Maturing a minibinder against an SCP2 sterol-binding domain, one variant at a time

The most distinctive residue of this site is an arginine: a long, positively charged side chain standing among greasy neighbors on a helix of the target. A binder here has to cover oily surface while also answering charge. The target is an SCP2 sterol-binding domain-containing protein from Nocardia, and the binder is a minibinder of 84 residues. Structures and binding effects alike were computed, the latter from how a structure prediction model scored each interface; nothing was measured.

Target sequence: MSQNIRIHSGTTTSRSSEFNEIVRSIDDETLASAMADPMSRTVVLHAVFDEMPRRLIGDRVDGVDSVVCWRIGEPADMWTVVVANSRCTVHQGNPGLEPAVTLELGMVPFLRMITGQMGGMALLVTGNLRIKGNMMTARKMEKWFVRD

Starting binder sequence: SFKKKLKKLMKKLKKKLPDPEYFFFQVLFFIIMRFFDDDDDDDDDDDDDDEEGFIDLLKFFAKKAGISFSDLIKFLKRIFKEIQ

Predicted starting complex, target first:
């Protein structure tokens, strides 16, 4: 009886870890100053969101059909992440879909969260993250993406 | 070639730019280098990917990001002016 199941033990050499190192090397004051410029903010948000489809762990979203809205900074930059069929797509703005959950936070807290420097629960408790809608989806999202 | 020229530029910018502006270039460089890392031409190459290739990558990024290429260029020029 053969039980050879091919498992991808995906240790990928990730260009995302280079981005994380760049962000981690900068203190909050400098990061806030950099993010005050709209061009800089746009470039950084694309660097983050455009990588999400590659970072999604398909096995962890099997059966998930959900729309996650992000509102980041002030004025808010909106991004929508649609997870379905073990994949995700990302959209700047609102693609006309009703979100199951909306996450609202500042630009600096956002970057600290996605680089793993602060946890979502810590940001929520300190008032740096607000979650509207399905809280269970918000809690599970953390494990949907490859870390580092 | 282009990777070497860009690394030299980043070393000079690190010495001359304030930290927030240098961070922007670090992220921009990270985004641009993704396109070169997808190229399979490994090493045999002496291909000269000059400033023309960099400009083409900036145009591609601007189009993908939905921002004006001329605005991106104006922003870059403003940063370079600040270091004089």
């Amino acid at each position: 009886m053969s039980q050879n199941i091919r498992i991808h033990s995906g240790t990928t050499t990730s260009r995302s870890s280079e981005f994380n190192e760049i962000v981690r090397s900068i203190d909050d004051e400098t990061l806030a100053s950099a993010m005050a410029d709209p061009m800089s903010r746009t470039v950084v948000l694309h660097a983050v969101f455009d990588e999400m489809p590659r970072r999604l762990i398909g096995d962890r979203v099997d059966g998930v059909d959900s729309v996650v809205c992000w509102r980041i900074g002030e004025p808010a930059d909106m991004w929508t992440v649609v997870v379905a069929n073990s994949r995700c797509t990302v959209h700047q703005g609102n693609p006309g879909l009703e979100p199951a959950v909306t996450l609202e936070l500042g630009m600096v807290p956002f970057l600290r969260m996605i680089t793993g420097q602060m946890g979502g629960m810590a940001l929520l408790v300190t008032g740096n993250l607000r979650i509207k809608g399905n809280m269970m989806t918000a809690r599970k999202m953390e494990k949907w993406f490859v870390r580092d | 070639s282009f990777k070497k020229k860009l690394k030299k530029l980043m070393k000079k910018l690190k010495k001359k730019l304030p930290d927030p502006e240098y961070f922007f270039f670090q992220v921009l460089f990270f985004i641009i280098m993704r396109f070169f890392d997808d190229d399979d031409d490994d090493d045999d190459d002496d291909d000269d990917d000059d400033e023309e290739g960099f400009i083409d990558l900036l145009k591609f990024f601007a189009k993908k990001a939905g921002i004006s290429f001329s605005d991106l260029i104006k922003f870059l020029k403003r940063i370079f002016k600040e270091i004089q």

The arginine is Arg15 of the target. Near it on the target lie Phe19 and Ile22, both greasy, and the acids Glu18 and Glu51. Further along come Val43, Val44, His46, Ala47 and Asp50, with Met39 at another edge. The starting binder met this surface mostly with its helix 2, helped by helices 3 and 4. Each variant below was compared with the incumbent, the best design up to that point, and replaced it only if it was superior by the score.

Variant 1. The substitutions were P20K, F30E and R34Y in helix 2 and D37E in the loop after it. This variant was less likely to bind than the incumbent, by the model, so the starting design stayed. In the incumbent, Pro20 lay against the target's Thr30, Ser33 and Ala34, and Phe30 covered Arg15, Glu18, Phe19 and Ala47. Arg34 paired its charge with Glu51, while the backbone of Asp37 hydrogen-bonded to Arg15. None of the four new residues was placed with confidence. Tyrosine cannot replace arginine's charge opposite Glu51, which was probably part of the cost, but the four effects cannot be separated.

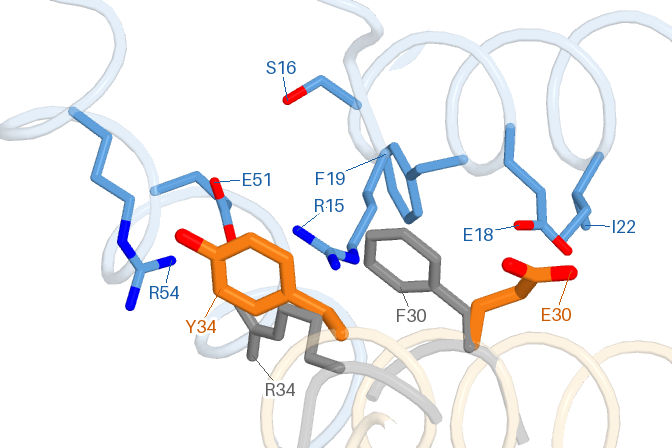
Close-up of R34Y and F30E laid onto the earlier design's pose, with the old side chains in gray, the new ones in orange and target residues including Arg15, Glu18, Phe19 and Glu51 in blue. Here and below, any dashes link polar atoms that lie close in one sampled model; some don't hold up in repeat predictions, and the text doesn't count them.

Variant 2. Next came F23V and F24I in helix 2, with F61N in helix 3. The result was inferior by the score, and the incumbent was kept. Phe23 had been buried among the target's Ile22, Val23, Ile26, Leu31, Ala34, Met35 and Val44; Phe24 touched Ser40 and Val43, and Phe61 also rested on Val43. The replacements could not be positioned reliably. Together they gave up much greasy surface, a likely reason for the loss, though no single substitution can be blamed.

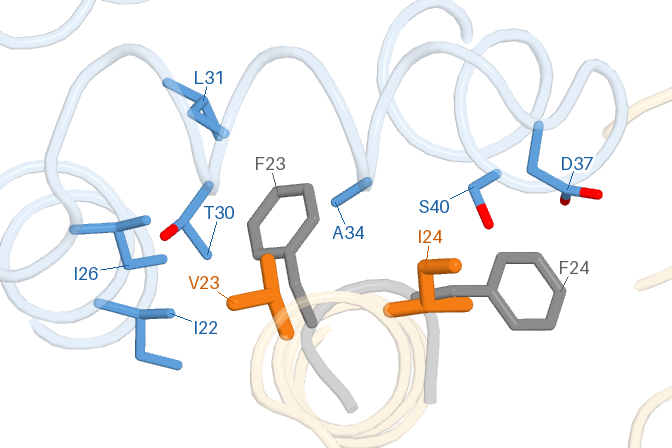
Close-up of F23V and F24I, with target residues including Ile22, Ile26, Leu31, Ala34 and Ser40.

Variant 3. A single substitution, D37F, was made in the loop following helix 2. By the score it was about level with the incumbent, which therefore remained in place. Asp37 had reached Arg15 through a backbone hydrogen bond; Phe37 instead laid its side chain against the same arginine. One contact with Arg15 seems to have been traded for another of similar worth.

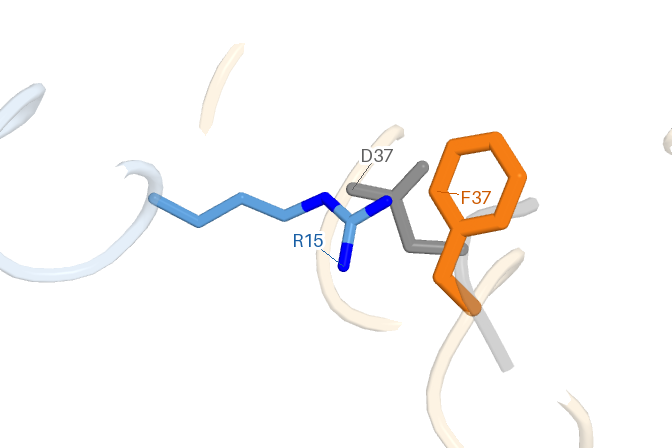
Close-up of D37F beside the target's Arg15.

Variant 4. Four substitutions were combined: F24N and F30K in helix 2, A65Y in helix 3 and I67A in the loop beyond it. The variant was expected to be a weaker binder, and nothing was carried forward. Phe24 and Phe30 had covered largely greasy patches, Ala65 sat against His46, and Ile67 touched Met39. The modelled positions of all four replacements were uncertain. Putting polar asparagine and charged lysine where phenylalanines had packed probably hurt, but the blame is shared among the four.

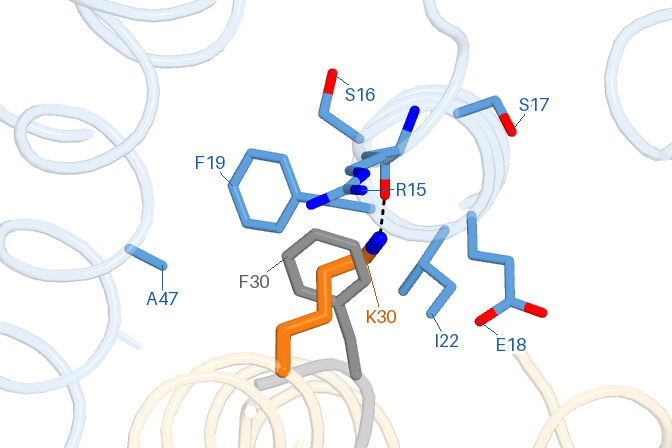
Close-up of F30K, with target residues including Arg15, Glu18, Phe19, Ile22 and Ala47.

Variant 5. One residue in helix 2 was changed: I31E. This variant was much more likely to bind, by the model, and became the new incumbent. Ile31 had packed against the target's Val43 and Ala47. Glu31 kept Ala47, left Val43 and came up against Asp50, an acid like itself, which should count against it. Meanwhile, the side chain of the binder's Arg34 gained a hydrogen bond to the backbone of Ala47. That gain may have helped, but the contacts do not fully explain so large an improvement.

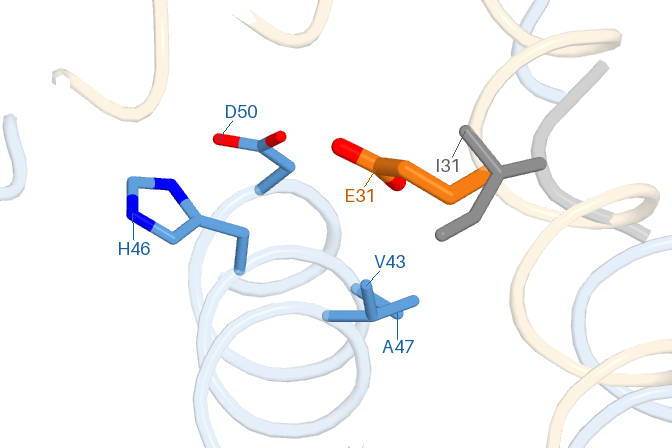
Close-up of I31E, with the target's Val43, His46, Ala47 and Asp50.

Variant 6. On the design carrying Glu31, R34N and F35R were made in helix 2, K64G in helix 3 and F75M in helix 4. By the score this was far inferior, and the incumbent stood. Arg34 had been paired with Glu51 and bonded to the backbone of Ala47; Lys64 had paired with Asp50 and hydrogen-bonded to His46. Phe75 packed on Asp37 and Met39, whereas Phe35 only grazed Asp50. No dependable placement emerged for the new residues. Losing two positive charges that faced target acids is a plausible cause, with the other two changes possibly adding to it.

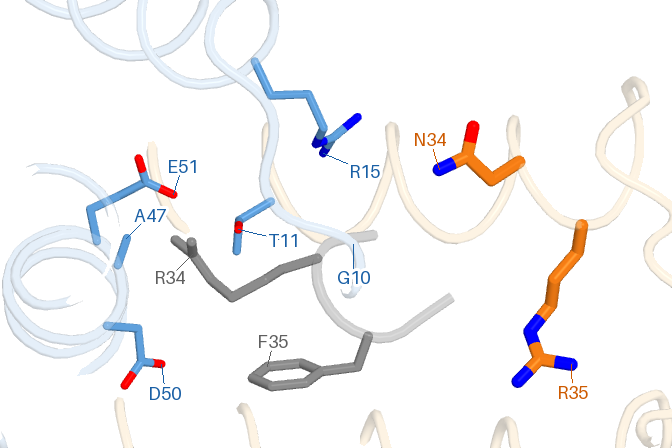
Close-up of R34N and F35R laid onto the earlier design's pose, with target residues including Arg15, Ala47, Asp50 and Glu51.

Variant 7. A65Q, in helix 3, was tested alone. It was expected to be a much weaker binder, so Ala65 was retained. The alanine rested against the target's His46, and the model gave no trustworthy position for glutamine in its place. Since this was the only change, the loss belongs to it; the longer, polar side chain probably suits this small space poorly.

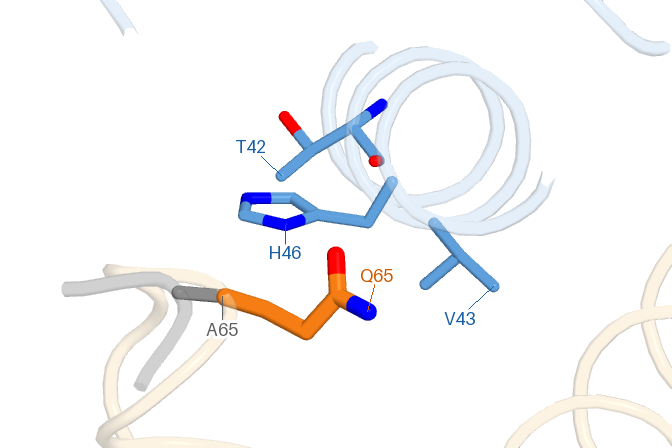
Close-up of A65Q, with the target's Thr42, Val43 and His46.

Variant 8. This time F30Y and E31G in helix 2 were joined by I67V in the loop after helix 3. The model rated the variant far less likely to bind, and none of it was kept. Phe30 had packed on Arg15, Glu18, Phe19 and Glu51, with its backbone hydrogen-bonded to Arg15. Glu31 lay on Ala47 and Asp50, and Ile67 on Met39. The new arrangement was too uncertain to read. Glycine has no side chain to offer Ala47, which may have contributed, but the three substitutions were never separated here.

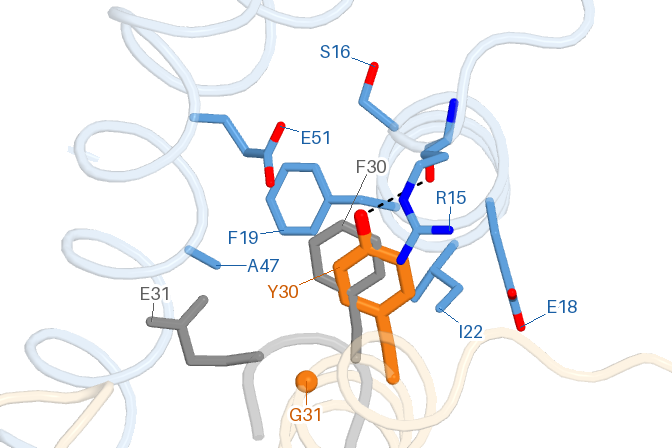
Close-up of F30Y and E31G, with target residues including Arg15, Glu18, Phe19, Ala47 and Glu51.

Variant 9. The substitutions were V27A in helix 2, D41G in a loop and F61V in helix 3. The outcome was greatly inferior by the score, leaving the incumbent unchanged. Val27 had filled space beside Phe19, Val43 and Val44, and Phe61 had covered Val43 and His46; Asp41 had no lasting contact with the target. The replacements were not confidently placed. Two side chains touching Val43 shrank at once, so lost greasy contact is a reasonable inference.

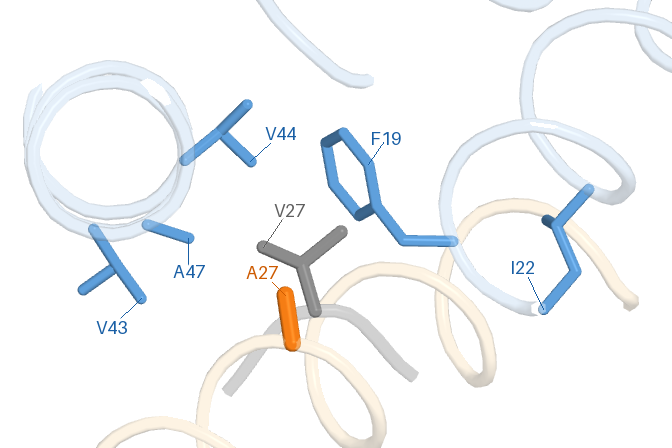
Close-up of V27A, with the target's Phe19, Ile22, Val43, Val44 and Ala47.

Variant 10. K7D in helix 1, M33L in helix 2 and F75Y in helix 4 were introduced together. This variant was superior by the score, and all three substitutions were carried forward. Position 7 touched nothing steadily before or after, and position 33 merely brushed Arg15 in both forms. Tyr75 kept the packing of Phe75 on Asp37 and Met39 and added a hydrogen bond to Asp37. Tyrosine's hydroxyl beside an acid is the likeliest source of the gain, though F75Y was not tested alone.

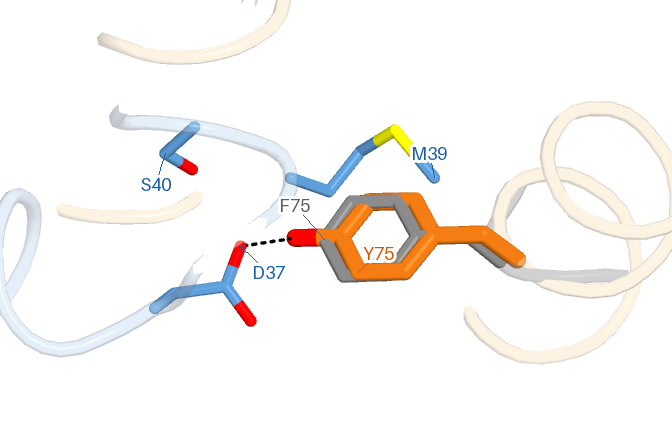
Close-up of F75Y, with the target's Asp37, Met39 and Ser40.

Variant 11. To the updated incumbent were added P20E, V27F and F30Y in helix 2 and A65Y in helix 3. The combination was expected to bind far more weakly and was dropped. Pro20 had touched Thr30 and Ala34, Val27 had packed on Phe19, Val43 and Val44, and Phe30 had covered Arg15, Phe19, Ala47 and Glu51, while Ala65 sat on His46. The model did not settle on a position for any replacement. Larger rings at 27 and 65 may have crowded the interface, but the effects remain entangled.

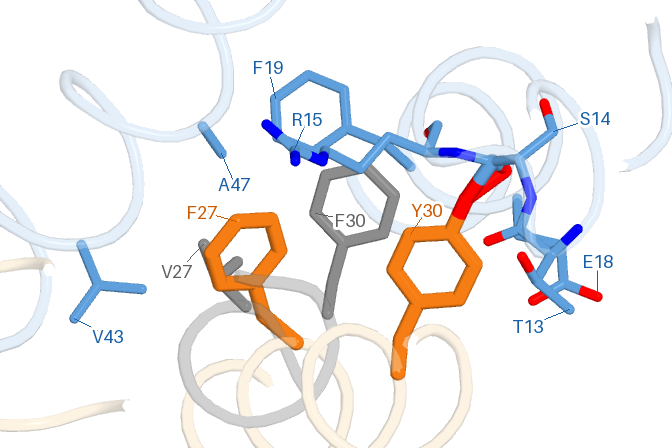
Close-up of F30Y and V27F, with target residues including Arg15, Glu18, Phe19, Val43 and Ala47.

Variant 12. Q26H, in the middle of helix 2, was tried by itself. By the model it was much less likely to bind, and Gln26 stayed. Glutamine had packed on the target's Ile22; histidine had no reliable placement. The loss is therefore due to this substitution in this setting, but the contacts do not show why.

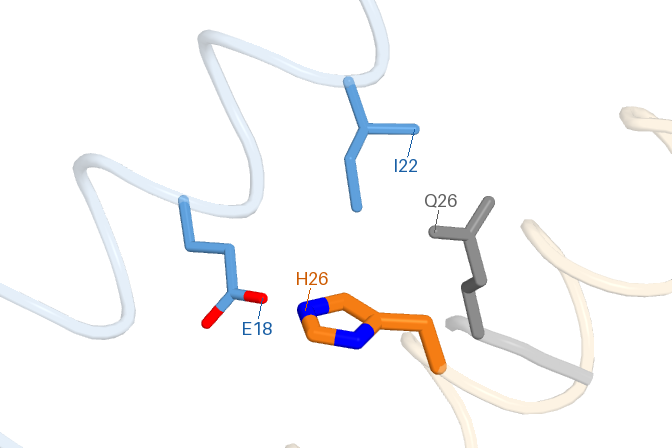
Close-up of Q26H, with the target's Glu18 and Ile22.

Variant 13. Four helix 2 substitutions were made together: D19P, F23L, Q26H and V27A. The variant was expected to be a stronger binder than the incumbent, and all four were kept. The binder shifted on the target. Leu23 now touched Phe19, Ile22 and Val23, fewer residues than Phe23 had, and Ala27 kept Val43 and Val44 but gave up Phe19. His26 packed on Arg15, Glu18, Phe19 and Ile22, and its side chain hydrogen-bonded to the backbone of Arg15. Pro19 and Pro20 met Ile26, while Phe30 lost Phe19 and Ala47. In helix 1, Asp7 now paired with Arg15 and Lys14 with Glu18. The smaller side chains at 23 and 27 may have made room for the shift, but the gain belongs to the set.

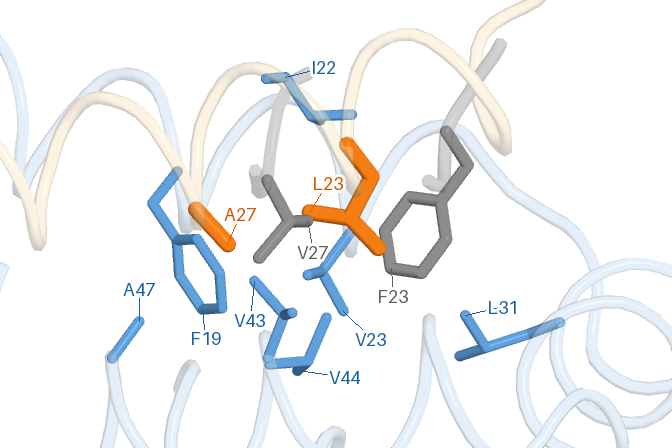
Close-up of F23L and V27A, with target residues including Phe19, Ile22, Val23, Val43 and Val44.

Variant 14. F30Q in helix 2, F61V in helix 3 and I67V in the following loop were combined. The result was far inferior by the score, and the incumbent held. Phe30 had packed on Arg15, Ser16 and Glu51; Gln30 instead hydrogen-bonded to the backbone of Ala47. Val61 lost the contacts of Phe61 with Val43 and His46, and position 67 moved from Thr42 to Met39. His26 also lost its hydrogen bond to the backbone of Arg15. One new hydrogen bond probably could not repay the lost aromatic packing.

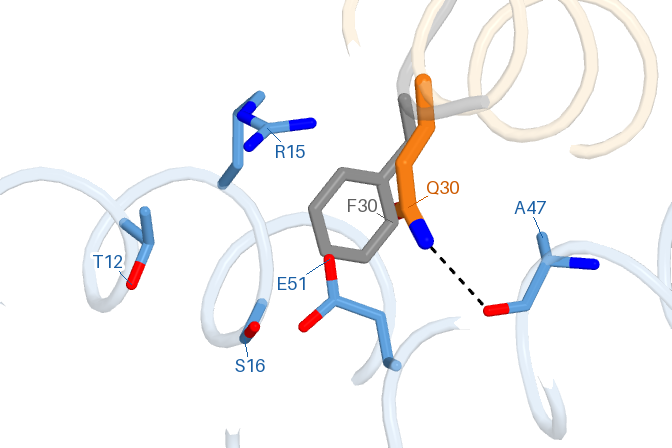
Close-up of F30Q, with the target's Thr12, Arg15, Ser16, Ala47 and Glu51.

Variant 15. The changes were K14W in helix 1, A27V in helix 2 and I67W in the loop after helix 3. This variant was much less likely to bind, by the model, so none was adopted. Lys14 had paired with Glu18, Ala27 had packed on Val43 and Val44, and Ile67 had touched Thr42. All three replacements were left without a confident position. Tryptophan cannot supply lysine's charge opposite Glu18, a probable share of the loss, though not an isolated one.

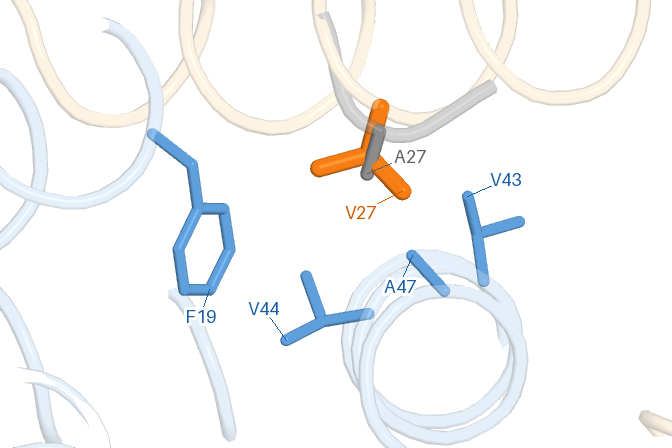
Close-up of A27V, with the target's Phe19, Val43, Val44 and Ala47.

Variant 16. E31Y and L33E in helix 2 were combined with F61Y in helix 3. A much weaker binder was expected, and the incumbent was retained. Some contacts looked attractive: Tyr31 hydrogen-bonded to Asp50, and Glu33 paired with Arg15. Yet Tyr61 kept Val43 without His46, Arg34 lost its hydrogen bond to the backbone of Ala47, and Lys64 lost its charge pairing with Asp50. Those losses probably outweighed the gains.

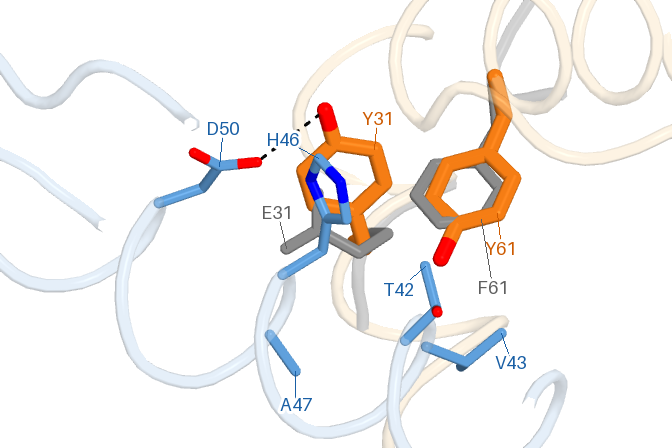
Close-up of E31Y and F61Y, with the target's Thr42, Val43, His46, Ala47 and Asp50.

Variant 17. F30R and E31I in helix 2 were made alongside L72F in helix 4. By the score the variant was far inferior, and it was not taken forward. Arg30 packed on Phe19 and Glu51 and hydrogen-bonded to the backbone of Ala47, but gave up Arg15 and Ser16. Ile31 regained Val43, and Phe72 stayed on Met39 as Leu72 had. Arg34, however, lost its hydrogen bond to the backbone of Ala47 and its packing on Glu51. That disruption of a polar anchor may explain part of the drop.

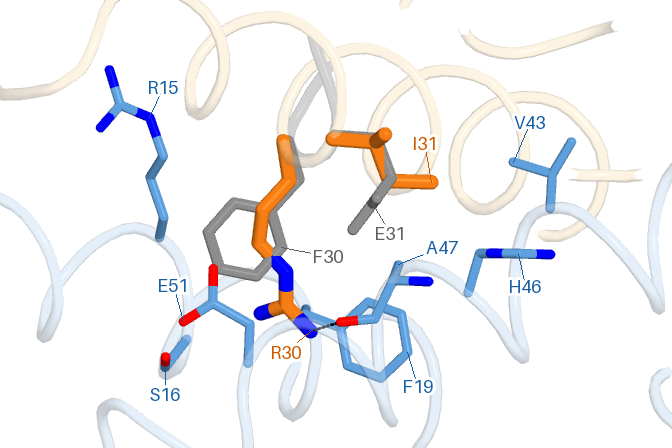
Close-up of F30R and E31I, with target residues including Arg15, Phe19, Val43, Ala47 and Glu51.

The best design overall was therefore the incumbent established by variant 13. It differs from the start by K7D, D19P, F23L, Q26H, V27A, I31E, M33L and F75Y, and is predicted to be a far stronger binder than the starting design.

Final binder sequence: SFKKKLDKLMKKLKKKLPPPEYLFFHALFFEILRFFDDDDDDDDDDDDDDEEGFIDLLKFFAKKAGISFSDLIKYLKRIFKEIQ

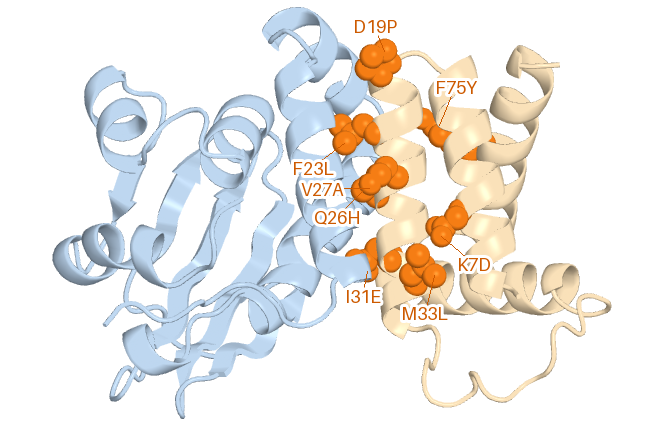
The whole final complex, with the target in pale blue, the binder in pale orange and the side chains that differ from the start as orange spheres.

What this target wants from a binder, as far as the predictions go, is a greasy helix 2 framed by well-placed charges. At position 30 they favor phenylalanine beside Arg15: acidic, basic, amide and tyrosine replacements all came in losing variants, though always with other changes. Phe61 against Val43 and His46 shows the same pattern, with the same doubt.

Position 65 favors a small residue. Glutamine failed there alone, and tyrosine appeared only in losing combinations. Leucine at 23 and alanine at 27 were favored together with Pro19 and His26, so they are best treated as a set; His26 alone scored much worse in an earlier background.

For charge, the predictions favor Arg34 facing Glu51 and Lys64 facing Asp50, with Asp7 toward Arg15 and Lys14 toward Glu18 in the final pose. Glu31 was strongly favored on its own despite its closeness to Asp50, and Arg34 held the backbone of Ala47 with Glu31 present but not with isoleucine or tyrosine there. At 75, an aromatic ring with a hydroxyl is favored near Asp37 and Met39. Position 37 appears tolerant, since phenylalanine matched aspartate.

What the predictions advise against is bulk at 65, loss of the positive charges at 34 and 64, and trading the phenylalanine at 30 for a polar side chain merely to gain a hydrogen bond.